Sequence changes in a nanobody against a tetratricopeptide repeat protein from Gloeocapsopsis

The target, a tetratricopeptide repeat protein from Gloeocapsopsis (possibly one domain of it), has this sequence: MLNEQAKLAKIVNSLQEIDRCNQTIQLDPSSAIAYYNRAQTYERLGEKAAAIADYNQAIRLNTNYTEAYYNRGLAYVDLGHKKQALQDFRAAAKLFFAKGDIENYQTAKSLCQEIHQLKTLNNDNNSSPIVENMFSATVN
The starting binder, a nanobody of 115 residues, has this sequence: QVQLQESGGGLVQPGGSLRLSCAASGSTIDDYHMGWYRQPPGKQREWVATITSADTTLYADSVKGRFAISRDNAKNTVYLQMNDLKPEDTAVYYCNAYGGSSSSWGQGTQVTVSS

Here is the predicted structure of the unmutated complex.
């Protein structure tokens, strides 16, 4: 019962945040951060498709939006979209490197290695195919 | 608004195990991406593991097969089970709630692996 009240409060707060983002977008349709914030809020609601659509808009409006690439990458991991996740983490790594943010650059590179290894492990002839079935074909 | 508090660190022999906890308050964590990072003595902080909001787990090469990240949303807590510990695992371990325009970090917990 306390857990259900906390879940309802989170939903109400998230819907209020979406409404604030919608008002910002209505006043300024080029606000990349408003789309990014709405994407984050959709993720808190479990709405991955809506989140990705808003990350796409944030990135279209700011092609250097490092956090949007990184978080879209995590959303693609959750959807089992391995190729798209790798593309996003590589983009985030490139932007972190350009900013001189070495810690986050190395984090994004390590994430790419881990995700790539999951594909490599799934190509073993003696391994279970279950993980391979969770992911689409990927581009290196 | 998410506040994080790590615990469970300590001194352990090589080959031993520890379980770290990251208790969260101020918000529920069930839809956040959560991570563990560590800072070895005299080195830059490095990524260890991530659990995504859908509970997909990802590990750095140096810990894969030895460490396991998990979460208990009812307790609003993230765990790092560390097995087969090695001297190179000695570090301050930090929990992180990643998302939005600002990340939240805990204060860290010291893990020391020595004979």
């Amino acid at each position: 019962m306390l857990n259900e009240q906390a879940k309802l409060a989170k939903i109400v707060n998230s819907l209020q945040e979406i409404d604030r983002c919608n008002q910002t977008i209505q006043l300024d349709p080029s606000s990349a951060i408003a789309y990014y914030n709405r994407a984050q809020t959709y993720e808190r609601l479990g709405e991955k498709a809506a989140a990705i659509a808003d990350y796409n808009q944030a990135i279209r409006l700011n092609t250097n939006y490092t956090e949007a690439y990184y978080n879209r990458g995590l959303a693609y991991v959750d959807l089992g979209h391995k190729k798209q996740a790798l593309q996003d983490f590589r983009a985030a790594a490139k932007l972190f490197f350009a900013k001189g943010d070495i810690e986050n650059y190395q984090t994004a590179k390590s994430l790419c290695q881990e995700i790539h290894q999951l594909k490599t492990l799934n190509n073993d002839n003696n391994s279970s195919p279950i993980v391979e079935n969770m992911f689409s074909a990927t581009v290196n | 608004q998410v506040q994080l508090q790590e615990s469970g660190g300590g001194l352990v022999q090589p080959g031993g195990s520890l379980r770290l906890s990251c208790a969260a308050s101020g918000s529920t964590i069930d839809d956040y991406h959560m991570g563990w990072y560590r800072q070895p003595p005299g080195k830059q902080r490095e990524w260890v593991a991530t659990i995504t909001s859908a509970d997909t787990t990802l590990y750095a090469d140096s810990v894969k097969g030895r460490f396991a990240i998990s979460r208990d949303n009812a307790k609003n807590t993230v765990y790092l089970q560390m097995n087969d510990l090695k001297p190179e695992d000695t570090a301050v371990y930090y929990c992180n709630a990643y998302g939005g325009s600002s990340s939240s970090w805990g204060q860290g917990t010291q893990v020391t692996v020595s004979s």

Numbering runs sequentially along each chain as shown, so the nanobody numbers do not follow an antibody scheme. Every structure and outcome here is a model's estimate of the interface; none is a laboratory measurement.

The site lies entirely on target helices, as is usual for this family, whose repeats are pairs of packed helices. It offers basic residues (Lys10, Arg44, Lys48), acidic ones (Asp78, Glu103, Glu114), a nonpolar strip (Leu74, Val77, Leu111) and the ring of Tyr70. In the starting model, binder Asp30 and Asp31 in CDR1 form salt bridges with target Lys10, and binder His33 rests on Leu74. In CDR2, binder Thr52 and Ser53 hydrogen-bond to target Asp78, and Leu58 covers Leu111 and Glu114. Framework residues Arg45 and Lys64 pair with target Glu103 and Glu114, and Tyr98 in CDR3 lies on Tyr70. This nanobody is the first reference; each mutant is compared with the reference of the moment.

The first mutant carries a single CDR2 swap, Thr56 to Tyr. It is computed to be highly unfavorable, and the reference stays. The original threonine sits against target Val77. The tyrosine keeps that neighbor and adds Asp78 and Leu121, while binder Thr52 also comes to rest on Val77. More contact therefore accompanies a much poorer prediction, and the contacts do not say why; the ring may simply be too bulky for this spot.

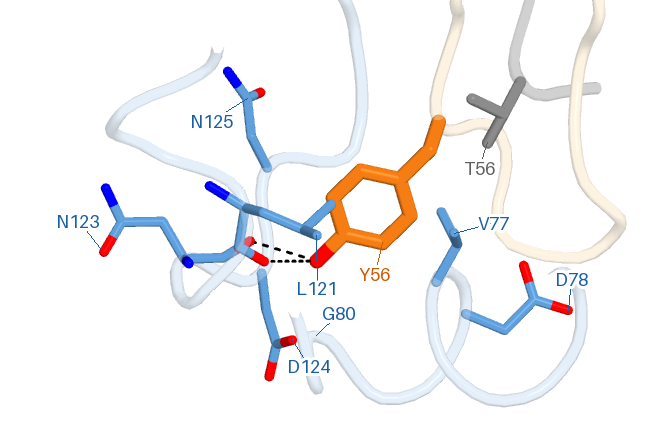
Close-up of Thr56 to Tyr, old side chain gray, new one orange and target residues blue, including Val77, Asp78 and Leu121. These views use one predicted model apiece and draw its polar contacts as dashes; the discussion ignores those that don't recur across predictions.

The next mutant combines Asp31 to Tyr in CDR1 with Leu58 to Arg in CDR2. It is expected to be a much weaker binder than the reference, which is kept. Asp31 bridges to target Lys10 and lies along Arg44, while Leu58 covers Leu111 and Glu114. The model gives no reliable placement for either new side chain. The pair removes a negative charge facing two basic residues and a nonpolar group facing a leucine, both plausible losses, but the swaps are not separated here.

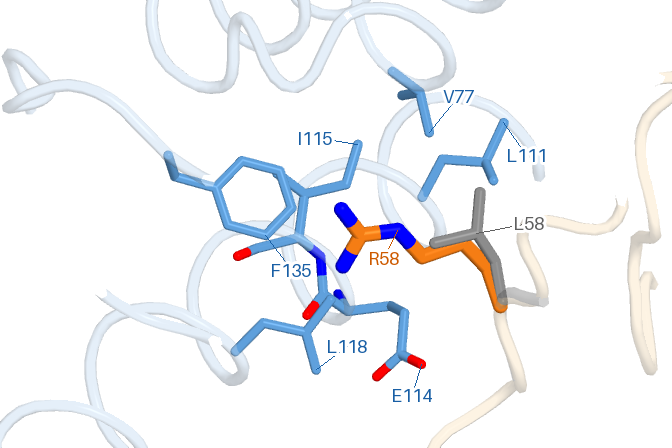
Close-up of Leu58 to Arg, with the variant laid onto the earlier design's pose, near target Val77, Leu111 and Glu114.

Thr52 to Val in CDR2 and Gly100 to Ser in CDR3 are made together. This mutant, too, is computed to be far less favorable, and the reference is unchanged. Thr52 hydrogen-bonds to target Asp78, something a valine side chain cannot do. Gly100 only grazes Tyr36 and Gln40. In the new model the nanobody docks differently, with Val52 against target Leu8 and Ser100 near Glu47. The lost polar group may contribute, but the share of each swap is unknown.

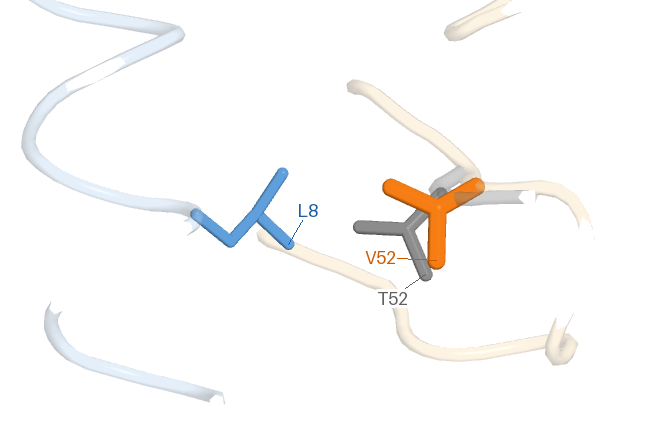
Close-up of Thr52 to Val, with the old binder laid onto the new pose, near target Leu8.

In CDR3, Tyr98 to Arg is tested alone. It is computed to be favorable, a plain gain, and the mutant becomes the new reference. Both side chains lie on target Tyr70, so the contact partner does not change. A positively charged group can sit well against an aromatic ring, which may be what arginine adds. Around it, binder Thr52 now also rests on Asp78 and Thr56 hydrogen-bonds to that residue, whereas Ser53 gives up its own bond there.

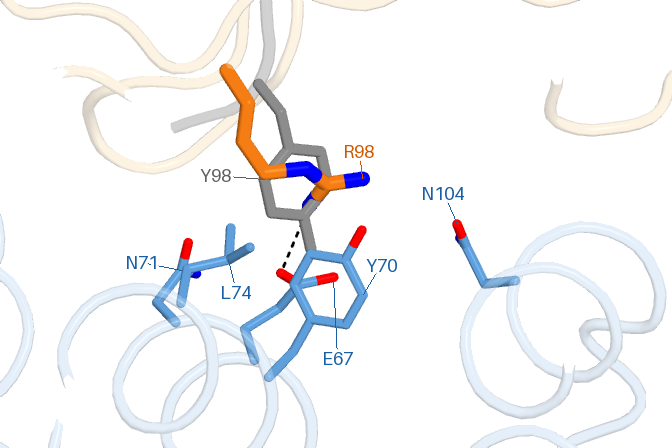
Close-up of Tyr98 to Arg, with target residues including Tyr70, Asn71 and Glu67.

With Arg98 in place, the next swap is Ser101 to Asp, also in CDR3. The computed outcome is essentially neutral, and the reference is retained. Neither serine nor aspartate holds a steady contact with the target in these models. An added negative charge with no settled partner would be expected to matter little, which fits the result.

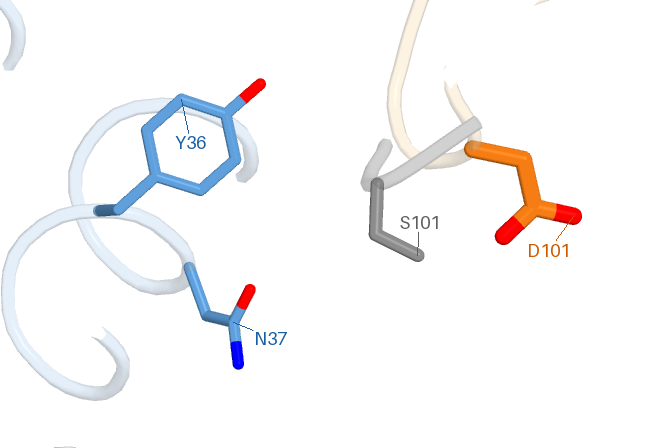
Close-up of Ser101 to Asp, with target Tyr36 and Asn37.

Tyr32 to Ala in CDR1 is paired with Tyr59 to Gly in CDR2. The double mutant is expected to be a weaker binder, by a plain margin, so it is not carried forward. Tyr32 has no steady target contact before or after. Tyr59 hydrogen-bonds to target Glu114 through its backbone; Gly59 merely brushes that residue, and binder Asp61 ends up close to Glu114, where two negative charges should repel. Glycine's extra flexibility may loosen the backbone bond, though the effect of Tyr32 to Ala is not isolated.

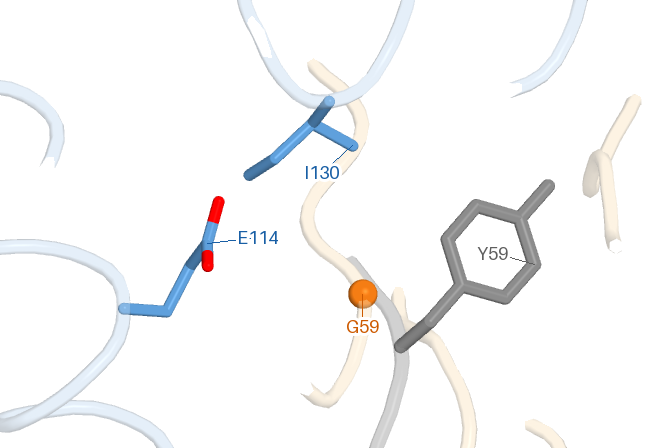
Close-up of Tyr59 to Gly, with target Glu114 and Ile130.

The next mutant returns to position 98 with Arg98 to Phe. It is computed to be highly unfavorable, and Arg98 remains in the reference. Phenylalanine still lies on target Tyr70 and also reaches Asn71, so contact is not what it lacks. The likelier loss is the positive charge, since tyrosine, another uncharged ring, also scores below arginine here. Elsewhere, binder Thr28 loses its hydrogen bond to Lys10, Asp61 comes near the like-charged Glu114, and Lys64 gains a hydrogen bond to Gln117.

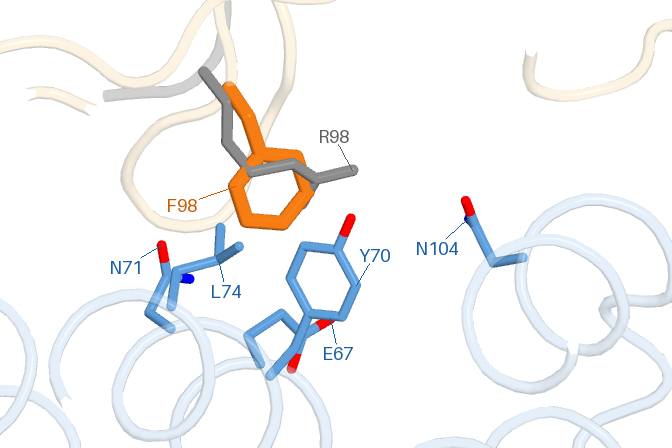
Close-up of Arg98 to Phe, with target residues including Tyr70 and Asn71.

Leu58 to Arg in CDR2 now appears with Ser101 to Asp in CDR3. The prediction is much weaker binding than the reference, which stands. In the reference, Leu58 covers target Val77, Leu111 and Glu114. The mutant docks differently: Arg58 forms a salt bridge with Asp78 and lies against Phe135, while Asp101 grazes Tyr36, Tyr65 and Glu67. Because Ser101 to Asp alone is neutral, suspicion falls on position 58, where a charged side chain gives up the nonpolar contacts. The new salt bridge evidently does not compensate in the model.

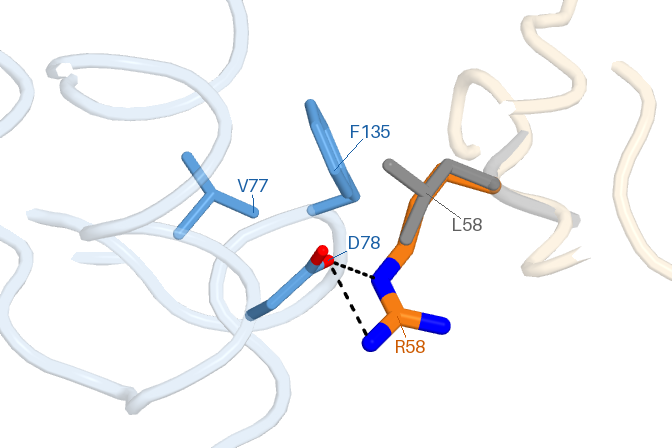
Close-up of Leu58 to Arg, with the old binder laid onto the new pose, near target Val77, Asp78 and Phe135.

Tyr32 to His, in CDR1, is a single swap. It comes out about level with the reference, which is not replaced. Neither side chain has a steady contact with the target, so exchanging one ring for a smaller, more polar one has little at the interface to disturb.

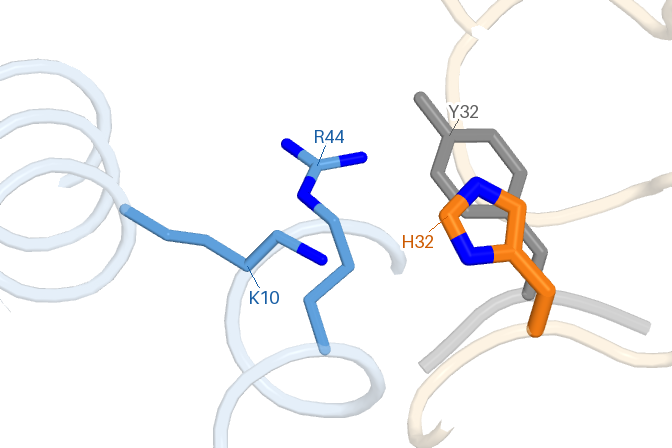
Close-up of Tyr32 to His, with target Lys10 and Arg44.

Leu58 to Tyr and Arg98 to Asn come together in the next mutant. It is computed to be far less favorable, and both original residues stay. Leu58 contacts target Val77, Leu111 and Glu114, and Arg98 lies on Tyr70; the model places neither replacement with confidence. Tyrosine is larger and more polar than leucine, and asparagine is shorter than arginine and uncharged. Either change could hurt, and this pair cannot tell them apart.

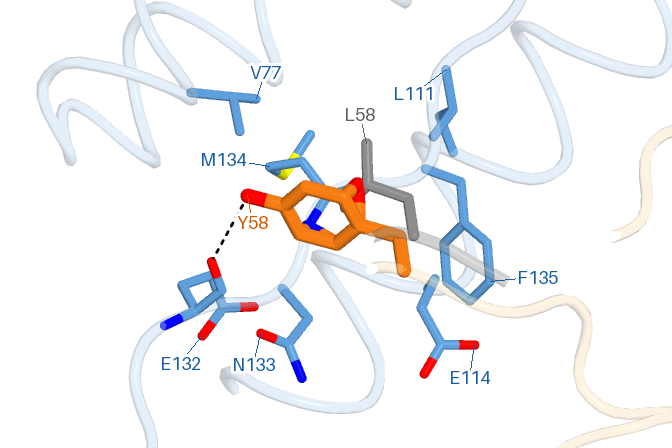
Close-up of Leu58 to Tyr, with target residues including Val77, Leu111 and Glu114.

At position 33 in CDR1, His33 to Leu is tried alone. A much weaker binder is expected, and the reference keeps its histidine. His33 rests on target Leu74, yet the nonpolar leucine, which might seem a natural partner, receives no dependable placement. Histidine's polar ring may matter to this loop, but the contacts do not establish the reason.

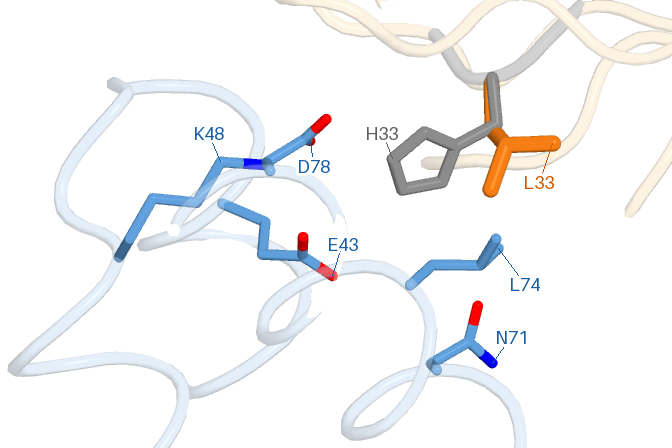
Close-up of His33 to Leu, with the variant laid onto the earlier design's pose, near target Leu74, Asn71 and Asp78.

The CDR3 swap Gly99 to Lys follows. On its own it is computed to be highly unfavorable, leaving the reference as it is. Gly99 just touches target Gln40; Lys99 points its positive charge near Arg44, where repulsion is the likely problem. Binder Ser53 also loses its hydrogen bond to Lys48, and Lys64 its packing against Glu114. A new contact between binder Trp105 and target Glu103 does not offset this in the prediction.

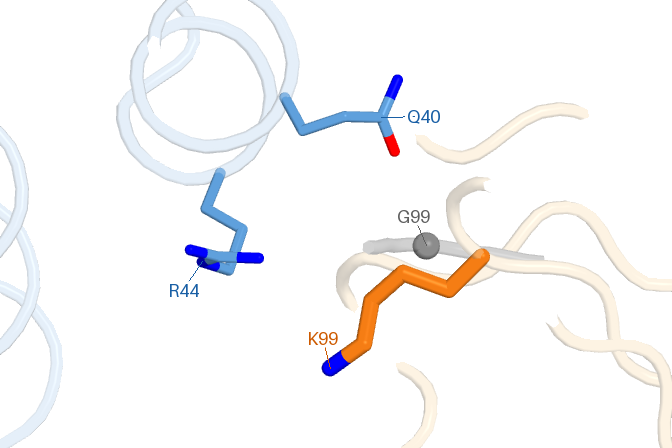
Close-up of Gly99 to Lys, with target Gln40 and Arg44.

Asp30 to Trp alters CDR1. Despite the size of the change, the mutant is expected to bind about as well as the reference, and is not adopted. In the current reference Asp30 makes only slight contact with target Lys10. Trp30 settles against Ala6 instead, while binder Thr28 loses its hydrogen bond to Lys10. The nonpolar contact gained and the polar one lost may roughly cancel.

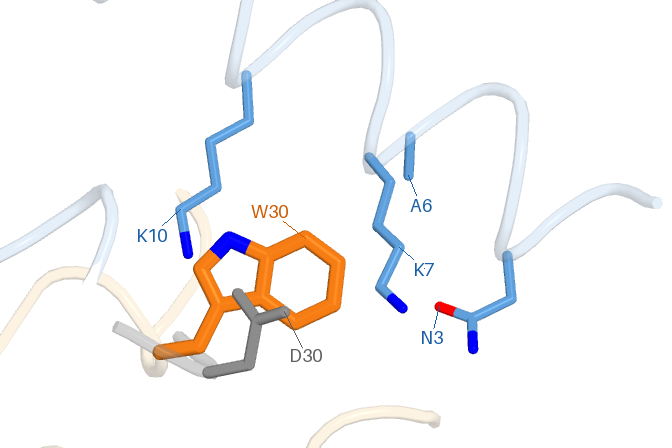
Close-up of Asp30 to Trp, with target Asn3, Ala6, Lys7 and Lys10.

A different residue at the same CDR1 position, Asp30 to Leu, is joined with Gly99 to Arg in CDR3. The double mutant is computed to be much less favorable, so neither swap is kept. Leu30 has no steady target contact. Arg99 lies along target Arg44, placing like charges together, as Lys99 does. Hydrogen bonds from binder Thr28 to Lys10 and from Ser53 to Lys48 also vanish. Charge repulsion at position 99 is a reasonable inference, but Leu30 may share the blame.

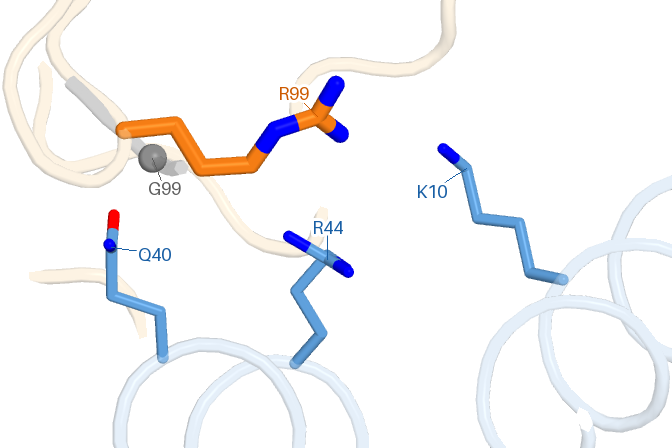
Close-up of Gly99 to Arg, with target Lys10, Gln40 and Arg44.

Leu58 to Tyr returns, now accompanied by Gly99 to Asn. The combination is expected to be a far weaker binder, and the reference holds. Leu58 gives up its place over target Val77, Leu111 and Glu114, and Gly99 its light touch on Gln40, without either new side chain being placed reliably. Tyrosine again accompanies a large loss at position 58, but again with a partner, so the cause stays open.

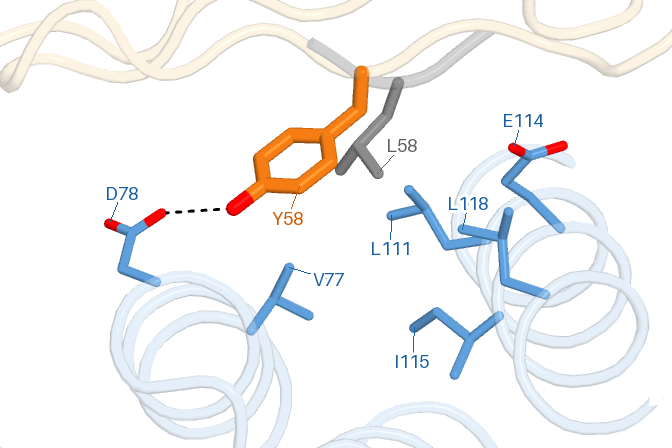
Close-up of Leu58 to Tyr, with target residues including Val77, Leu111 and Glu114.

Thr28 to Arg in CDR1 and Gly99 to Ser in CDR3 make up the next mutant. It is computed to be neither better nor worse to any clear degree, and the reference is retained. Thr28 hydrogen-bonds to target Lys10; Arg28 has no steady contact, perhaps because two positive charges avoid each other. Ser99 lightly touches Gln40 and Arg44. The pose shifts and binder Ser53 loses its bond to Lys48, yet the prediction barely moves, which the contacts do not explain.

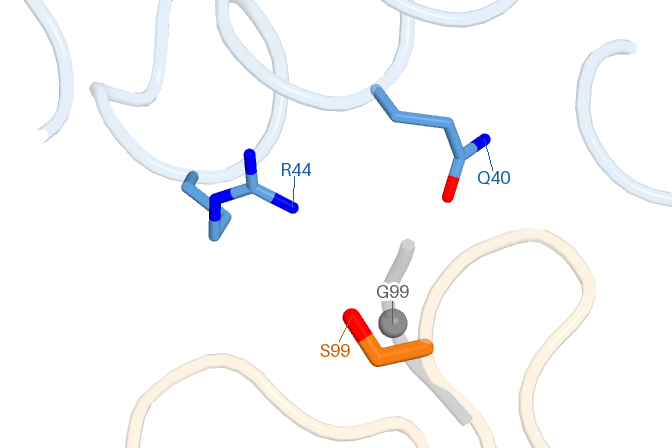
Close-up of Gly99 to Ser, with target Gln40 and Arg44.

His33 to Met in CDR1 is combined with Arg98 to Tyr, which restores the starting residue in CDR3. The mutant is computed to be highly unfavorable and is set aside. His33 leaves target Leu74 and Arg98 leaves Tyr70; in a different docking pose, Met33 lies against Glu47 and Tyr98 against Leu15 and Tyr42. Tyr98 is already known to be the less favored residue there, but what Met33 contributes is not isolated.

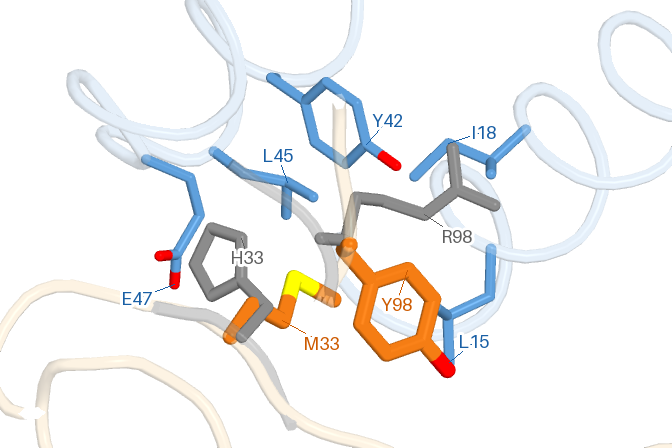
Close-up of His33 to Met and Arg98 to Tyr, with the old binder laid onto the new pose, near target Leu15, Tyr42 and Glu47.

Ala54 to Gly in CDR2 is made together with Gly99 to Trp in CDR3. This mutant is expected to be a stronger binder by a plain margin, and it becomes the reference. Ala54 rests on target Asp78; Gly54 instead hydrogen-bonds to it through its backbone. Trp99 covers Arg44, and a broad aromatic ring can suit a positive charge. Binder Tyr37 and Asp61 gain contacts with Glu103 and Gln113, and the Gly100 backbone bonds to Asn71, while Thr52 no longer packs against Asp78. Which swap matters more is unresolved.

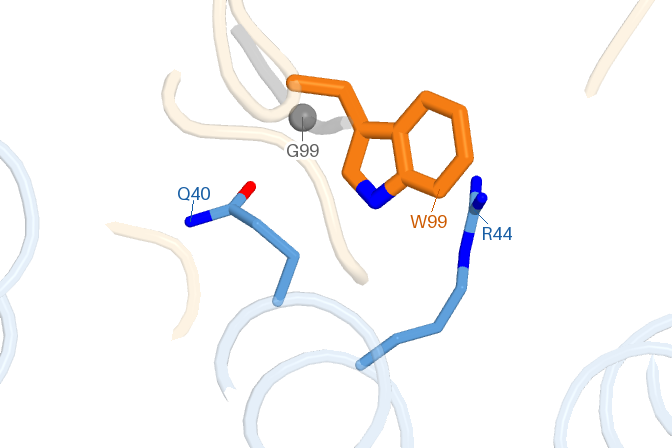
Close-up of Gly99 to Trp, with target Gln40 and Arg44.

The best design overall is this latest reference, which differs from the start by Ala54 to Gly, Tyr98 to Arg and Gly99 to Trp. It is expected to be a much stronger binder than the starting nanobody, and the model is confident of its interface. The final sequence is: QVQLQESGGGLVQPGGSLRLSCAASGSTIDDYHMGWYRQPPGKQREWVATITSGDTTLYADSVKGRFAISRDNAKNTVYLQMNDLKPEDTAVYYCNARWGSSSSWGQGTQVTVSS

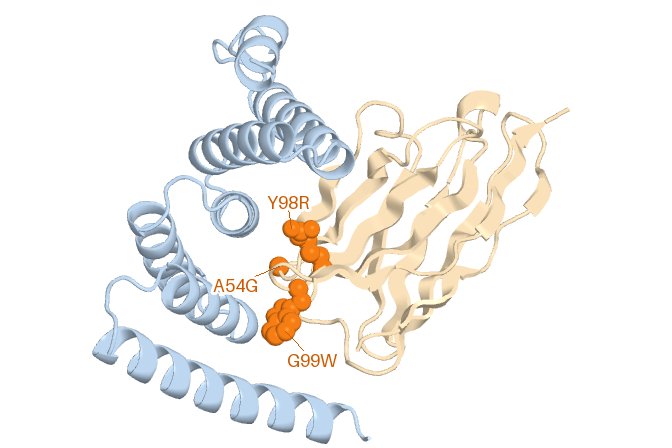
The whole final complex, target pale blue and binder pale orange, with the side chains that differ from the start as orange spheres.

Taken together, the predictions favor a binder that matches each patch of this target in kind. Against Lys10 and Arg44, the final model places acidic Asp30 and Asp31 in CDR1. Position 30 tolerates tryptophan, while replacing Asp31 is tested only alongside a change at Leu58. His33, over Leu74, is best left alone: leucine by itself is strongly disfavored.

In CDR2, position 58 calls for a compact nonpolar side chain over Val77 and Leu111. Arginine and tyrosine there always accompany large predicted losses, though always in pairs. Small residues suit the stretch facing Asp78: Thr52 and Thr56 hydrogen-bond to it by side chain, Gly54 by backbone, and a bulky tyrosine at 56 is strongly disfavored. The Tyr59 backbone bond to Glu114 also seems worth keeping, although its loss is seen only together with a change at Tyr32. Arg45 and Lys64 supply the positive charges that meet Glu103 and Glu114.

In CDR3, position 98 favors arginine over Tyr70, ahead of either aromatic residue tried. Position 99, beside Arg44, appears to welcome tryptophan, with the caution that it arrives with Gly54. Lysine there is disfavored on its own, and arginine fails in company, so added positive charge is the thing to avoid. Positions 32 and 101 accept histidine and aspartate respectively with little predicted effect, and so offer room for change rather than obvious gains.